Biochemist: The target is a thioredoxin family protein with this sequence: MTVTLLDFYADWCGPCKTQDPILEDLEEEWDSVDFEKVNVDEEQDVANEYQVRSLPTLIVENDDGIVDRFVGVTQAEDLAAALEKASA

The starting design is a 69-residue minibinder: PPYFFNEASFNLPGWKIAHELKKRGASHEEASEVYDLMIEWQDLAEKGEKDEDLKKRIRDLVEKILAEN

Folding the sequences together gives this model.
């Protein structure tokens, strides 16, 4: 089961910068999960495909599809729960 | 002429508006300010509160930014 956490962001997005250290710490704990950043200014088609409206948006997905979606700065506890669910 | 921002724009994702403003010369700060106000307006609208003063403020800010660039 491949688990991916997608972080939709933009360089002008202040709350996205608040999210960054939370994801960096989480990535150290979850080394089997692919952490991918999607810059909406560079990858608009991807942001449209996932129907992203506001930033940051965090999406946890696995081989079966989207497991959870979080809008706004999201704490590690909630993200970890989604990663455990996606890994199961 | 800058017709990209109209009444229907208030229903678009705020990052699309910020993206279009940056393409037209807006700074990071200007794009972020419009984005933040758009999110605030859309959050109120989801609760059934149509804040017309905020909507006018957003429109005026976008027009000002475009006029400067």
């Amino acid at each position: 089961m491949t688990v991916t956490l997608l972080d939709f962001y933009a360089d002008w997005c202040g709350p996205c910068k608040t999210q960054d250290p939370i994801l960096e710490d989480l990535e150290e704990e979850w080394d089997s999960v692919d952490f991918e950043k999607v810059n909406v200014d560079e990858e608009q088609d991807v942001a449209n495909e996932y129907q992203v409206r506001s930033l940051p948006t965090l999406i946890v997905e696995n081989d079966d599809g989207i497991v959870d979606r979080f809008v706004g700065v999201t704490q590690a506890e909630d993200l970890a729960a989604a990663l455990e669910k996606a890994s199961a | 002429p800058p017709y990209f921002f109209n009444e229907a724009s208030f229903n678009l994702p705020g990052w699309k508006i910020a993206h279009e403003l940056k393409k037209r010369g807006a700074s990071h700060e200007e794009a972020s300010e419009v984005y933040d106000l758009m999110i605030e307006w859309q959050d109120l609208a989801e609760k059934g509160e149509k804040d017309e003063d905020l909507k006018k403020r957003i429109r005026d800010l976008v027009e000002k930014i475009l006029a400067e660039n």

Where do they meet?

Structural biologist: Mostly at target loops holding Trp12, Val40, Asp41 and Val52 through Leu55, beside the helical Gln44, Ala47 and Asn48. Binder Trp15, on helix 2, lies against much of this site, while side chains from helices 2 and 3 surround target Trp12. All structures and outcomes here are computed, not measured at the bench.

Biochemist: The first design has Ala18Leu and Gln42Lys. Binder Ala18, on helix 2, rests against target Trp12, and Gln42, on helix 3, grazes target Arg53. What happens?

Structural biologist: Computed binding goes down sharply, and the binder has no reliable placement. Leucine may be too bulky beside the tryptophan, but the two substitutions can't be separated.

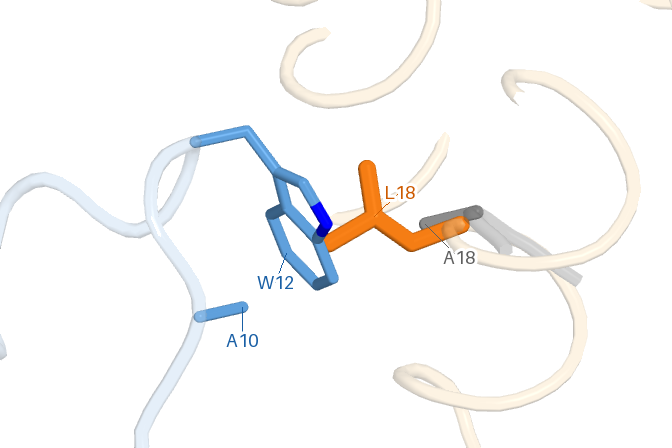
Ala18Leu is overlaid on the earlier pose near target Ala10 and Trp12, with the old side chain gray, the new one orange and target residues blue. Only one of the repeated predictions is pictured each time, with dashes for its possible hydrogen bonds; the description keeps to bonds found in a majority of the models.

Biochemist: What about Pro13Ala with Lys22Glu? The binder's loop residue Pro13 leans on target Arg53, and Lys22, on helix 2, touches target Trp12.

Structural biologist: A large predicted loss, again without a dependable pose. Either loosening the loop or putting a negative charge near target Asp41 could be responsible.

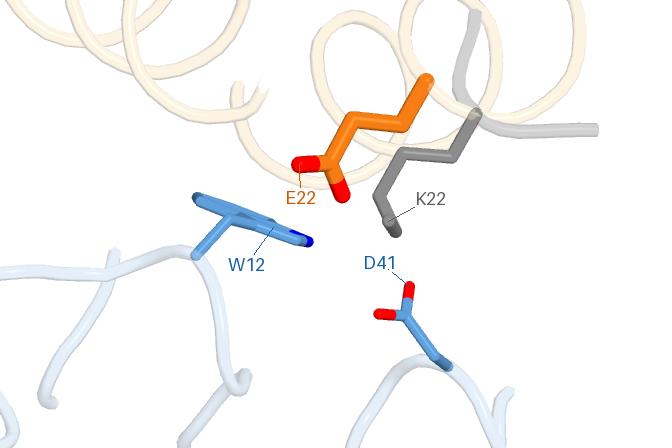
Lys22Glu is shown with target Trp12 and Asp41.

Biochemist: And Asn11Gln? Binder Asn11, on helix 1, makes a backbone hydrogen bond to target Arg53.

Structural biologist: It is predicted to be neutral, so the starting design remains the running best. Glutamine keeps the bond, as one might expect of a main-chain contact.

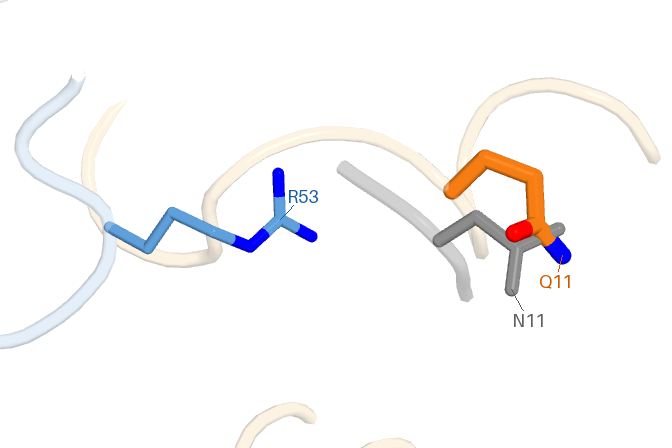
Asn11Gln is shown beside target Arg53.

Biochemist: How do Pro13Leu and Ala18Arg fare, replacing the proline on target Arg53 and the alanine on target Trp12?

Structural biologist: That design is far less likely to bind, by the model, and its pose is uncertain. Arginine may crowd the tryptophan, and leucine may alter the binder's loop.

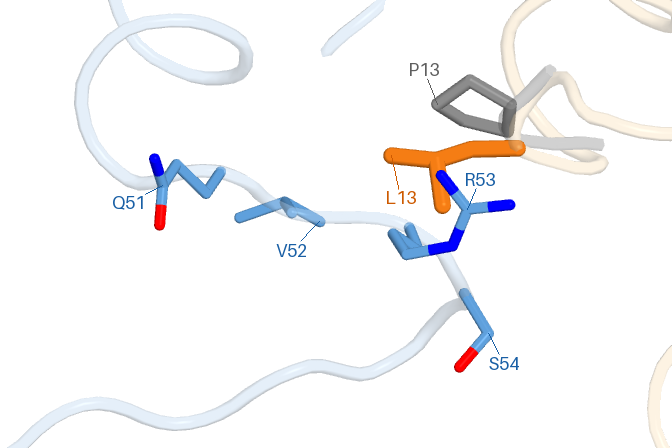
Pro13Leu is overlaid on the earlier pose beside target Gln51, Val52, Arg53 and Ser54.

Biochemist: Next is His28Asp. Binder His28, on helix 3, lies against target Trp12.

Structural biologist: Computed binding goes up, and Asp28 joins the running best. It still rests on the tryptophan, so the contacts don't explain the gain. One possibility is that aspartate, often favorable near a helix's amino end, steadies helix 3.

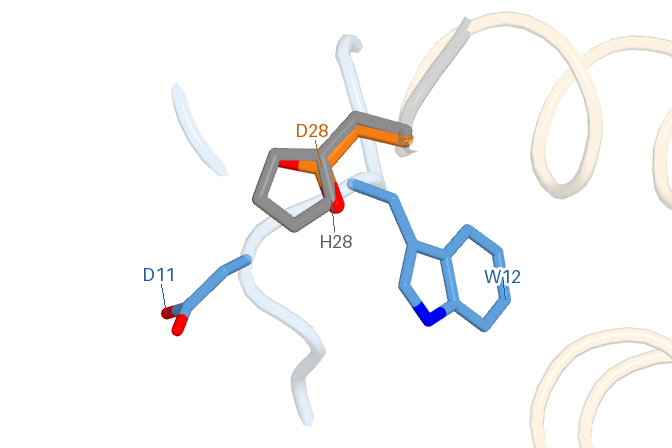
His28Asp is shown with target Asp11 and Trp12.

Biochemist: Now Asn11Lys and Tyr35His. Binder Asn11 has its backbone bond to target Arg53. Tyr35, on helix 3, touches target Trp12 and Ser54 and hydrogen-bonds to the backbone of target Leu55.

Structural biologist: Computed binding holds about level, and neither is kept. Lys11 has no lasting contact, while His35 preserves tyrosine's contacts and also nestles against target Leu55. Binder Gly14 and Trp15 gain backbone-to-backbone bonds with target Arg53, and binder Ala31 meets target Trp12. Gains and losses may cancel.

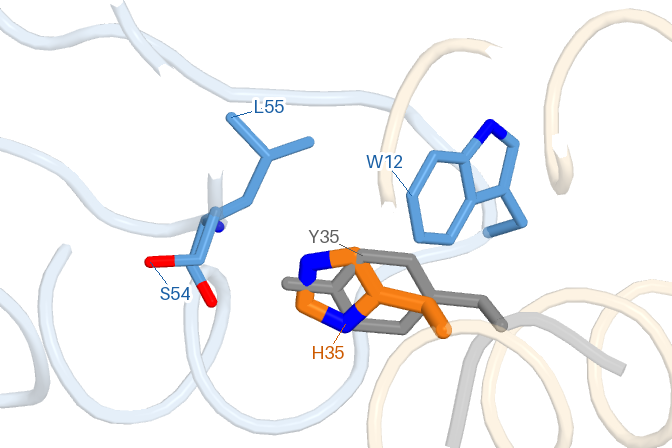
Tyr35His is shown among target Trp12, Ser54 and Leu55.

Biochemist: What about Asn11Glu with Pro13Val? Both old residues contact target Arg53.

Structural biologist: The pair is predicted to weaken binding greatly. Val13 still lies against the arginine, but Glu11 loses the backbone bond. A shifted binder loop is plausible, though either substitution could cause it.

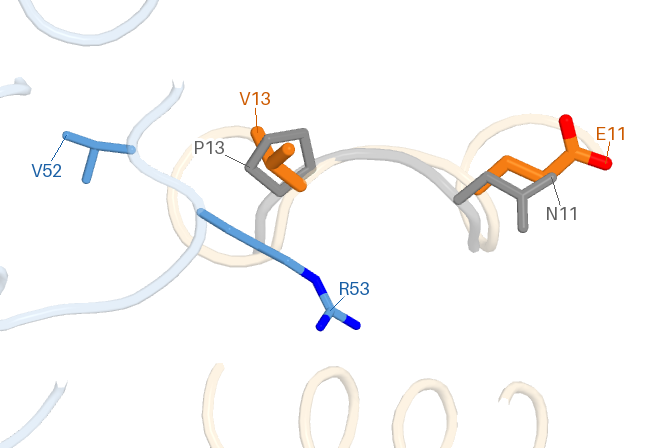
Pro13Val and Asn11Glu are shown with target Val52 and Arg53.

Biochemist: And Lys16Arg with Lys22Phe, both on helix 2? Binder Lys16 hydrogen-bonds to target Asn48, and Lys22 flanks target Trp12.

Structural biologist: Computed binding falls steeply. Arg16 holds no consistent contact, while Phe22 touches target Trp12 and Asp41. Binder Gly14 gains a backbone bond to target Arg53, and binder Ala31 reaches target Trp12. Perhaps the lost bond to target Asn48, or a nonpolar ring against aspartate, outweighs these additions.

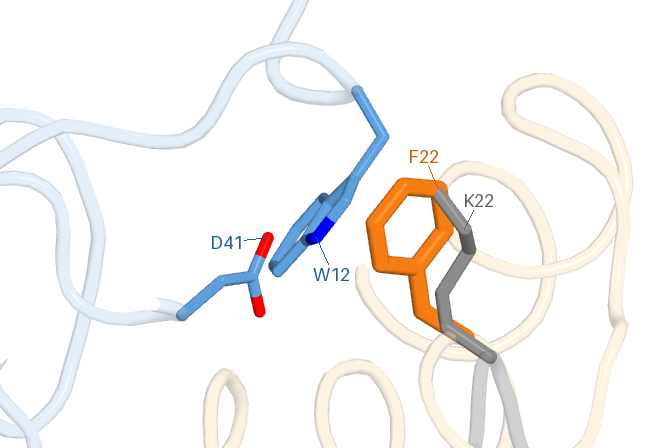
Lys22Phe is shown beside target Trp12 and Asp41.

Biochemist: Next come Leu12Thr and Asp28Ala. The binder's loop residue Leu12 brushes target Arg53, and Asp28 rests on target Trp12.

Structural biologist: A predicted loss. Thr12 has no persistent contact, Ala28 still touches the tryptophan, and binder Ser32 gains a hydrogen bond to that residue's backbone. Losing aspartate may matter, but this pair doesn't isolate it.

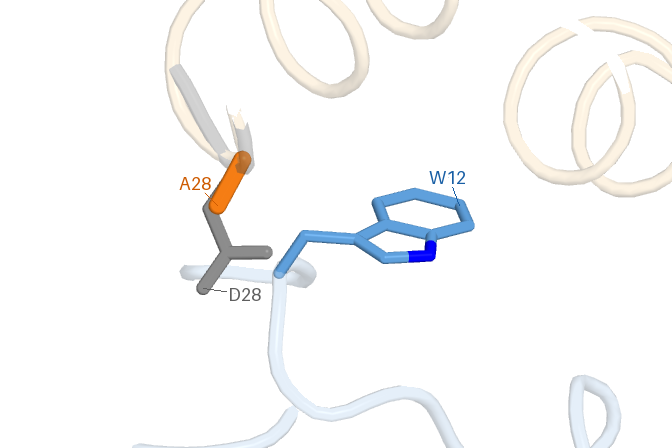
Asp28Ala is shown with target Trp12.

Biochemist: What about Ser32Gly with Tyr35His? Binder Ser32, on helix 3, only skims target Trp12 in the running best, while Tyr35 contacts target Trp12, Ser54 and the Leu55 backbone.

Structural biologist: They are predicted to strengthen binding, and both are carried forward. Gly32 still skims the tryptophan. His35 again keeps the hydrogen bond and adds packing against target Leu55, binder Gly14 and Trp15 bond to target Arg53's backbone, and binder Ala31 meets target Trp12. Both His35 designs show this pattern, so the smaller ring may let the binder settle closer, although the gain belongs to the pair.

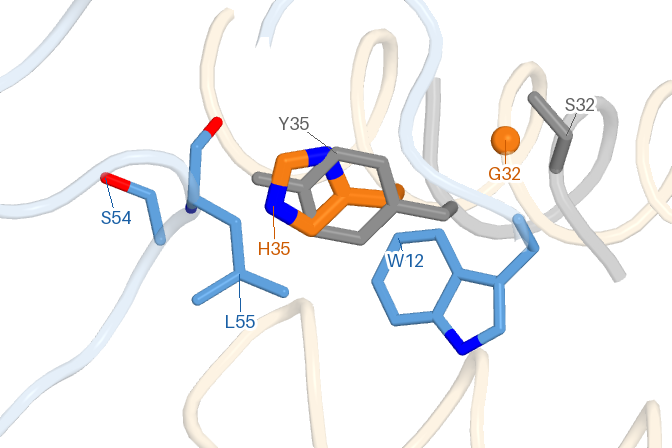
Tyr35His and Ser32Gly are shown with target Trp12, Ser54 and Leu55.

Biochemist: Now Leu12Gln and Pro13Ala. The leucine grazes target Arg53, and the proline leans on it.

Structural biologist: Predicted binding is essentially unchanged, and the running best stands. Both new residues keep those contacts. Alanine is tolerated here, which casts suspicion on Lys22Glu in the earlier pairing, though the surrounding sequence differs.

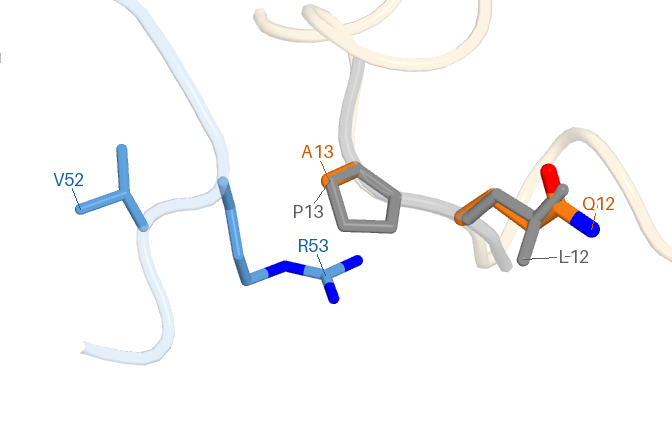
Pro13Ala and Leu12Gln are shown near target Val52 and Arg53.

Biochemist: And Pro13Phe with Gly32Ser, changing the proline against target Arg53 and the glycine that brushes target Trp12?

Structural biologist: That is predicted to be strongly deleterious. Phe13 spreads across target Gln51, Val52 and Arg53, and Ser32 lightly touches target Trp12 and Gly14. Target Arg53 gains a salt bridge to binder Glu46 but loses its bond to binder Asn11. The ring may displace the arginine, so added contacts needn't mean a better fit.

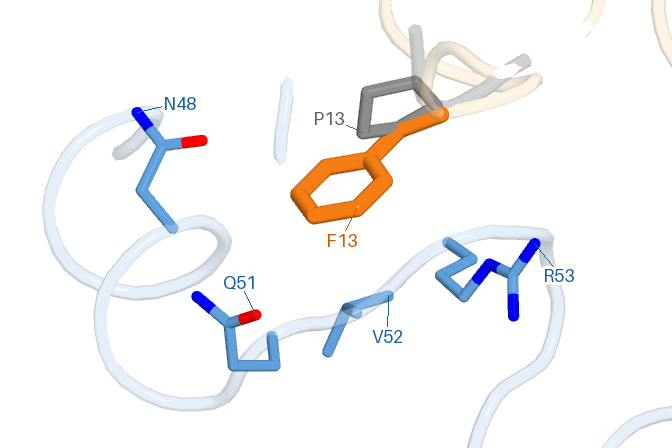
Pro13Phe is shown with target Asn48, Gln51, Val52 and Arg53.

Biochemist: What does Glu49Ile do? Binder Glu49 sits in a loop with no regular target contact.

Structural biologist: It is predicted to be neutral and isn't kept. Isoleucine doesn't engage the target either, which probably explains the indifference.

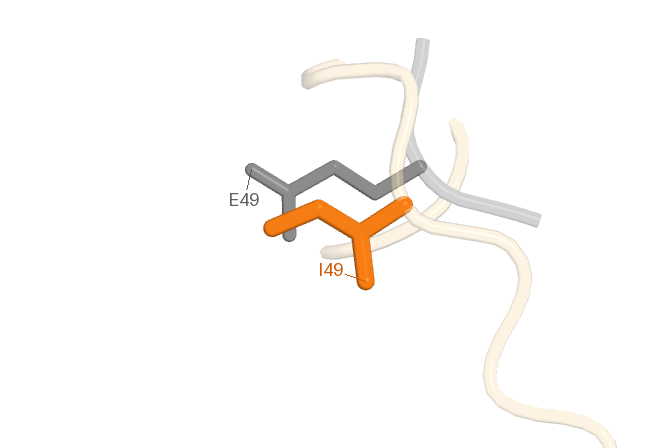
Glu49Ile is shown with no target residue near enough to draw.

Biochemist: And Asp28Ile, replacing the aspartate against target Trp12?

Structural biologist: Computed binding goes down. Isoleucine still touches the tryptophan, but binder His19 loses its hydrogen bond to target Gln44. The branched side chain may nudge the binder out of alignment.

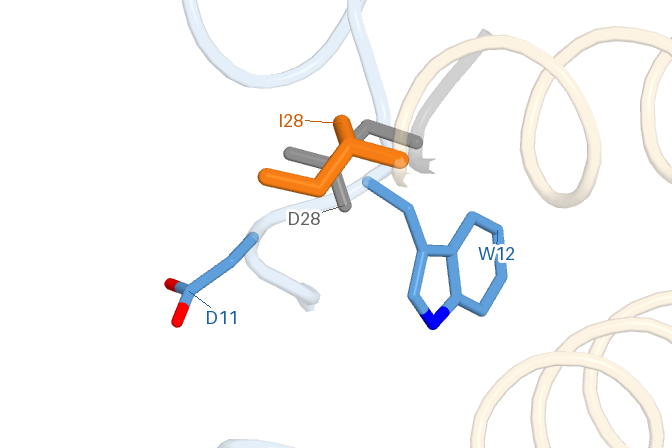
Asp28Ile is shown beside target Asp11 and Trp12.

Biochemist: Next are Trp15Gln and His19Phe, on helix 2. Binder Trp15 contacts target Trp12, Val40, Gln44, Ala47, Val52, Arg53 and Leu55, hydrogen-bonding to the Val52 and Arg53 backbones. Binder His19 hydrogen-bonds to target Asp41 and Gln44.

Structural biologist: The predicted loss is large, and no trustworthy pose emerges. Glutamine probably can't fill the indole's space, and phenylalanine's ring can't make histidine's hydrogen bonds. Their separate costs are unknown.

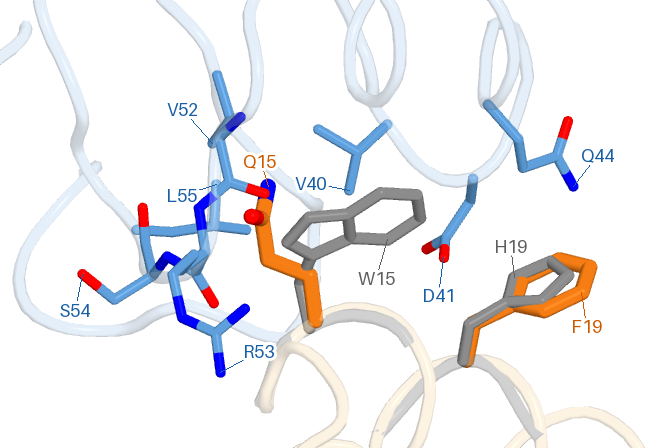
Trp15Gln and His19Phe are overlaid on the earlier pose near target Val40, Asp41, Gln44 and Val52 through Leu55.

Biochemist: What about Asp28Glu, again at the binder position touching target Trp12?

Structural biologist: It makes the design less likely to bind, by the model. Glutamate keeps the tryptophan contact, but its longer side chain brings negative charge close to target Asp11, where repulsion is the likely cost.

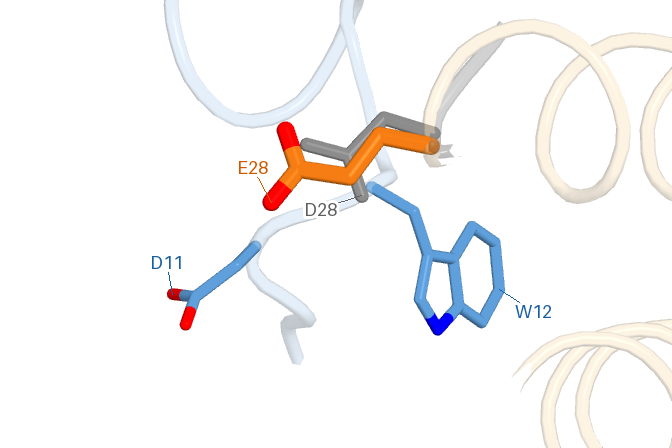
Asp28Glu is shown with target Asp11 and Trp12.

Biochemist: And Ala18Gly with Asp28Tyr? Both old residues lie against target Trp12.

Structural biologist: Computed binding drops a long way. Tyr28 touches target Asp11 and Trp12, but Gly18 hardly reaches that tryptophan. Binder Trp15 loses contact with it, and binder Lys16 loses its bond to target Asn48. Removing a methyl group while adding a large ring may tilt the binder.

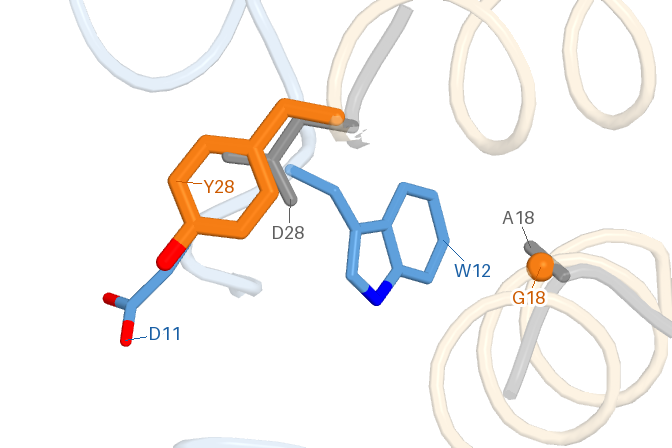
Asp28Tyr and Ala18Gly are shown near target Asp11 and Trp12.

Biochemist: How about Asn11Ser with Pro13Gly? The asparagine's backbone bonds to target Arg53, and the proline rests against it.

Structural biologist: They are predicted to weaken binding substantially. Ser11 keeps the bond, while Gly13 scarcely touches the arginine. That suggests lost packing or a floppier loop at position 13, though serine may contribute.

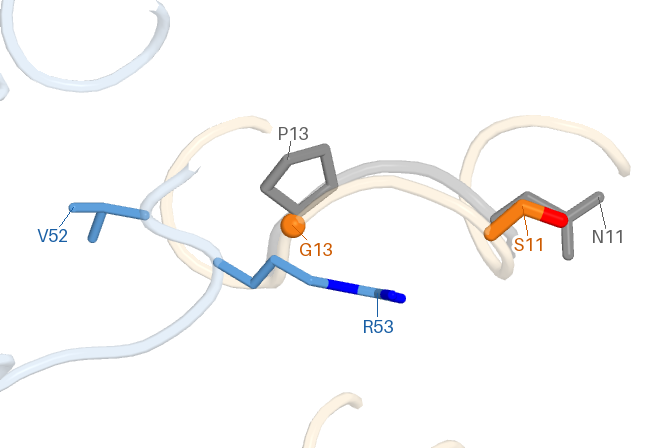
Asn11Ser and Pro13Gly are shown with target Val52 and Arg53.

Biochemist: Now Tyr3Ser and Ile39Val. The binder's loop residue Tyr3 has no sustained target contact, and Ile39, on helix 3, sits against target Ser54.

Structural biologist: A predicted gain, and both are kept. Ser3 doesn't engage the target either, and Val39 only grazes target Ser54. The contacts don't explain the improvement or show which substitution matters.

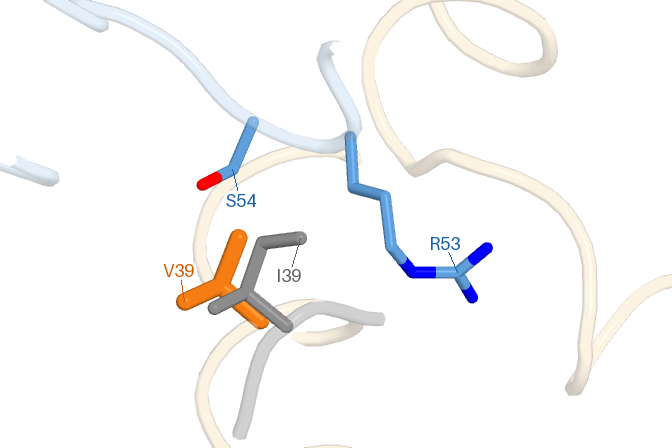
Ile39Val is shown beside target Arg53 and Ser54.

Biochemist: Which design is best overall?

Structural biologist: That one, carrying Tyr3Ser, His28Asp, Ser32Gly, Tyr35His and Ile39Val. Its computed binding is far better than the starting design's, and its interface is confidently predicted. Its sequence is: PPSFFNEASFNLPGWKIAHELKKRGASDEEAGEVHDLMVEWQDLAEKGEKDEDLKKRIRDLVEKILAEN

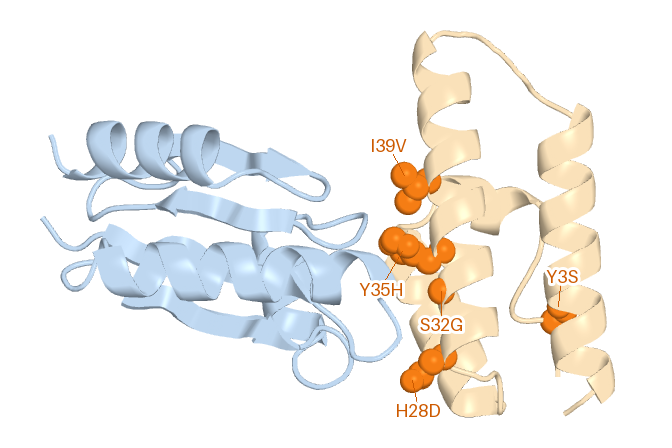
The final complex is shown with the target pale blue, the binder pale orange and the side chains that differ from the start as orange spheres.

Biochemist: So what does this target want from a binder?

Structural biologist: The predictions favor a tryptophan at binder position 15, combining broad packing with a hydrogen bond to the backbone of target Val52. Beside it they favor polar partners: Lys16 for target Asn48, and His19 for target Asp41 and Gln44.

Around target Trp12, they favor small residues at binder positions 18, 31 and 32, lysine at 22, a short aspartate at 28, and histidine at 35, which also reaches target Leu55. Target Arg53 is held by the backbone of binder residues 11, 14 and 15 and by compact packing at 13, where proline serves and alanine can be tolerated.

The predictions argue against histidine, isoleucine or glutamate at binder position 28. Less certainly, because these substitutions come in pairs, they disfavor bulk or glycine at 13 and 18, and replacing Trp15, Lys16, His19 or Lys22.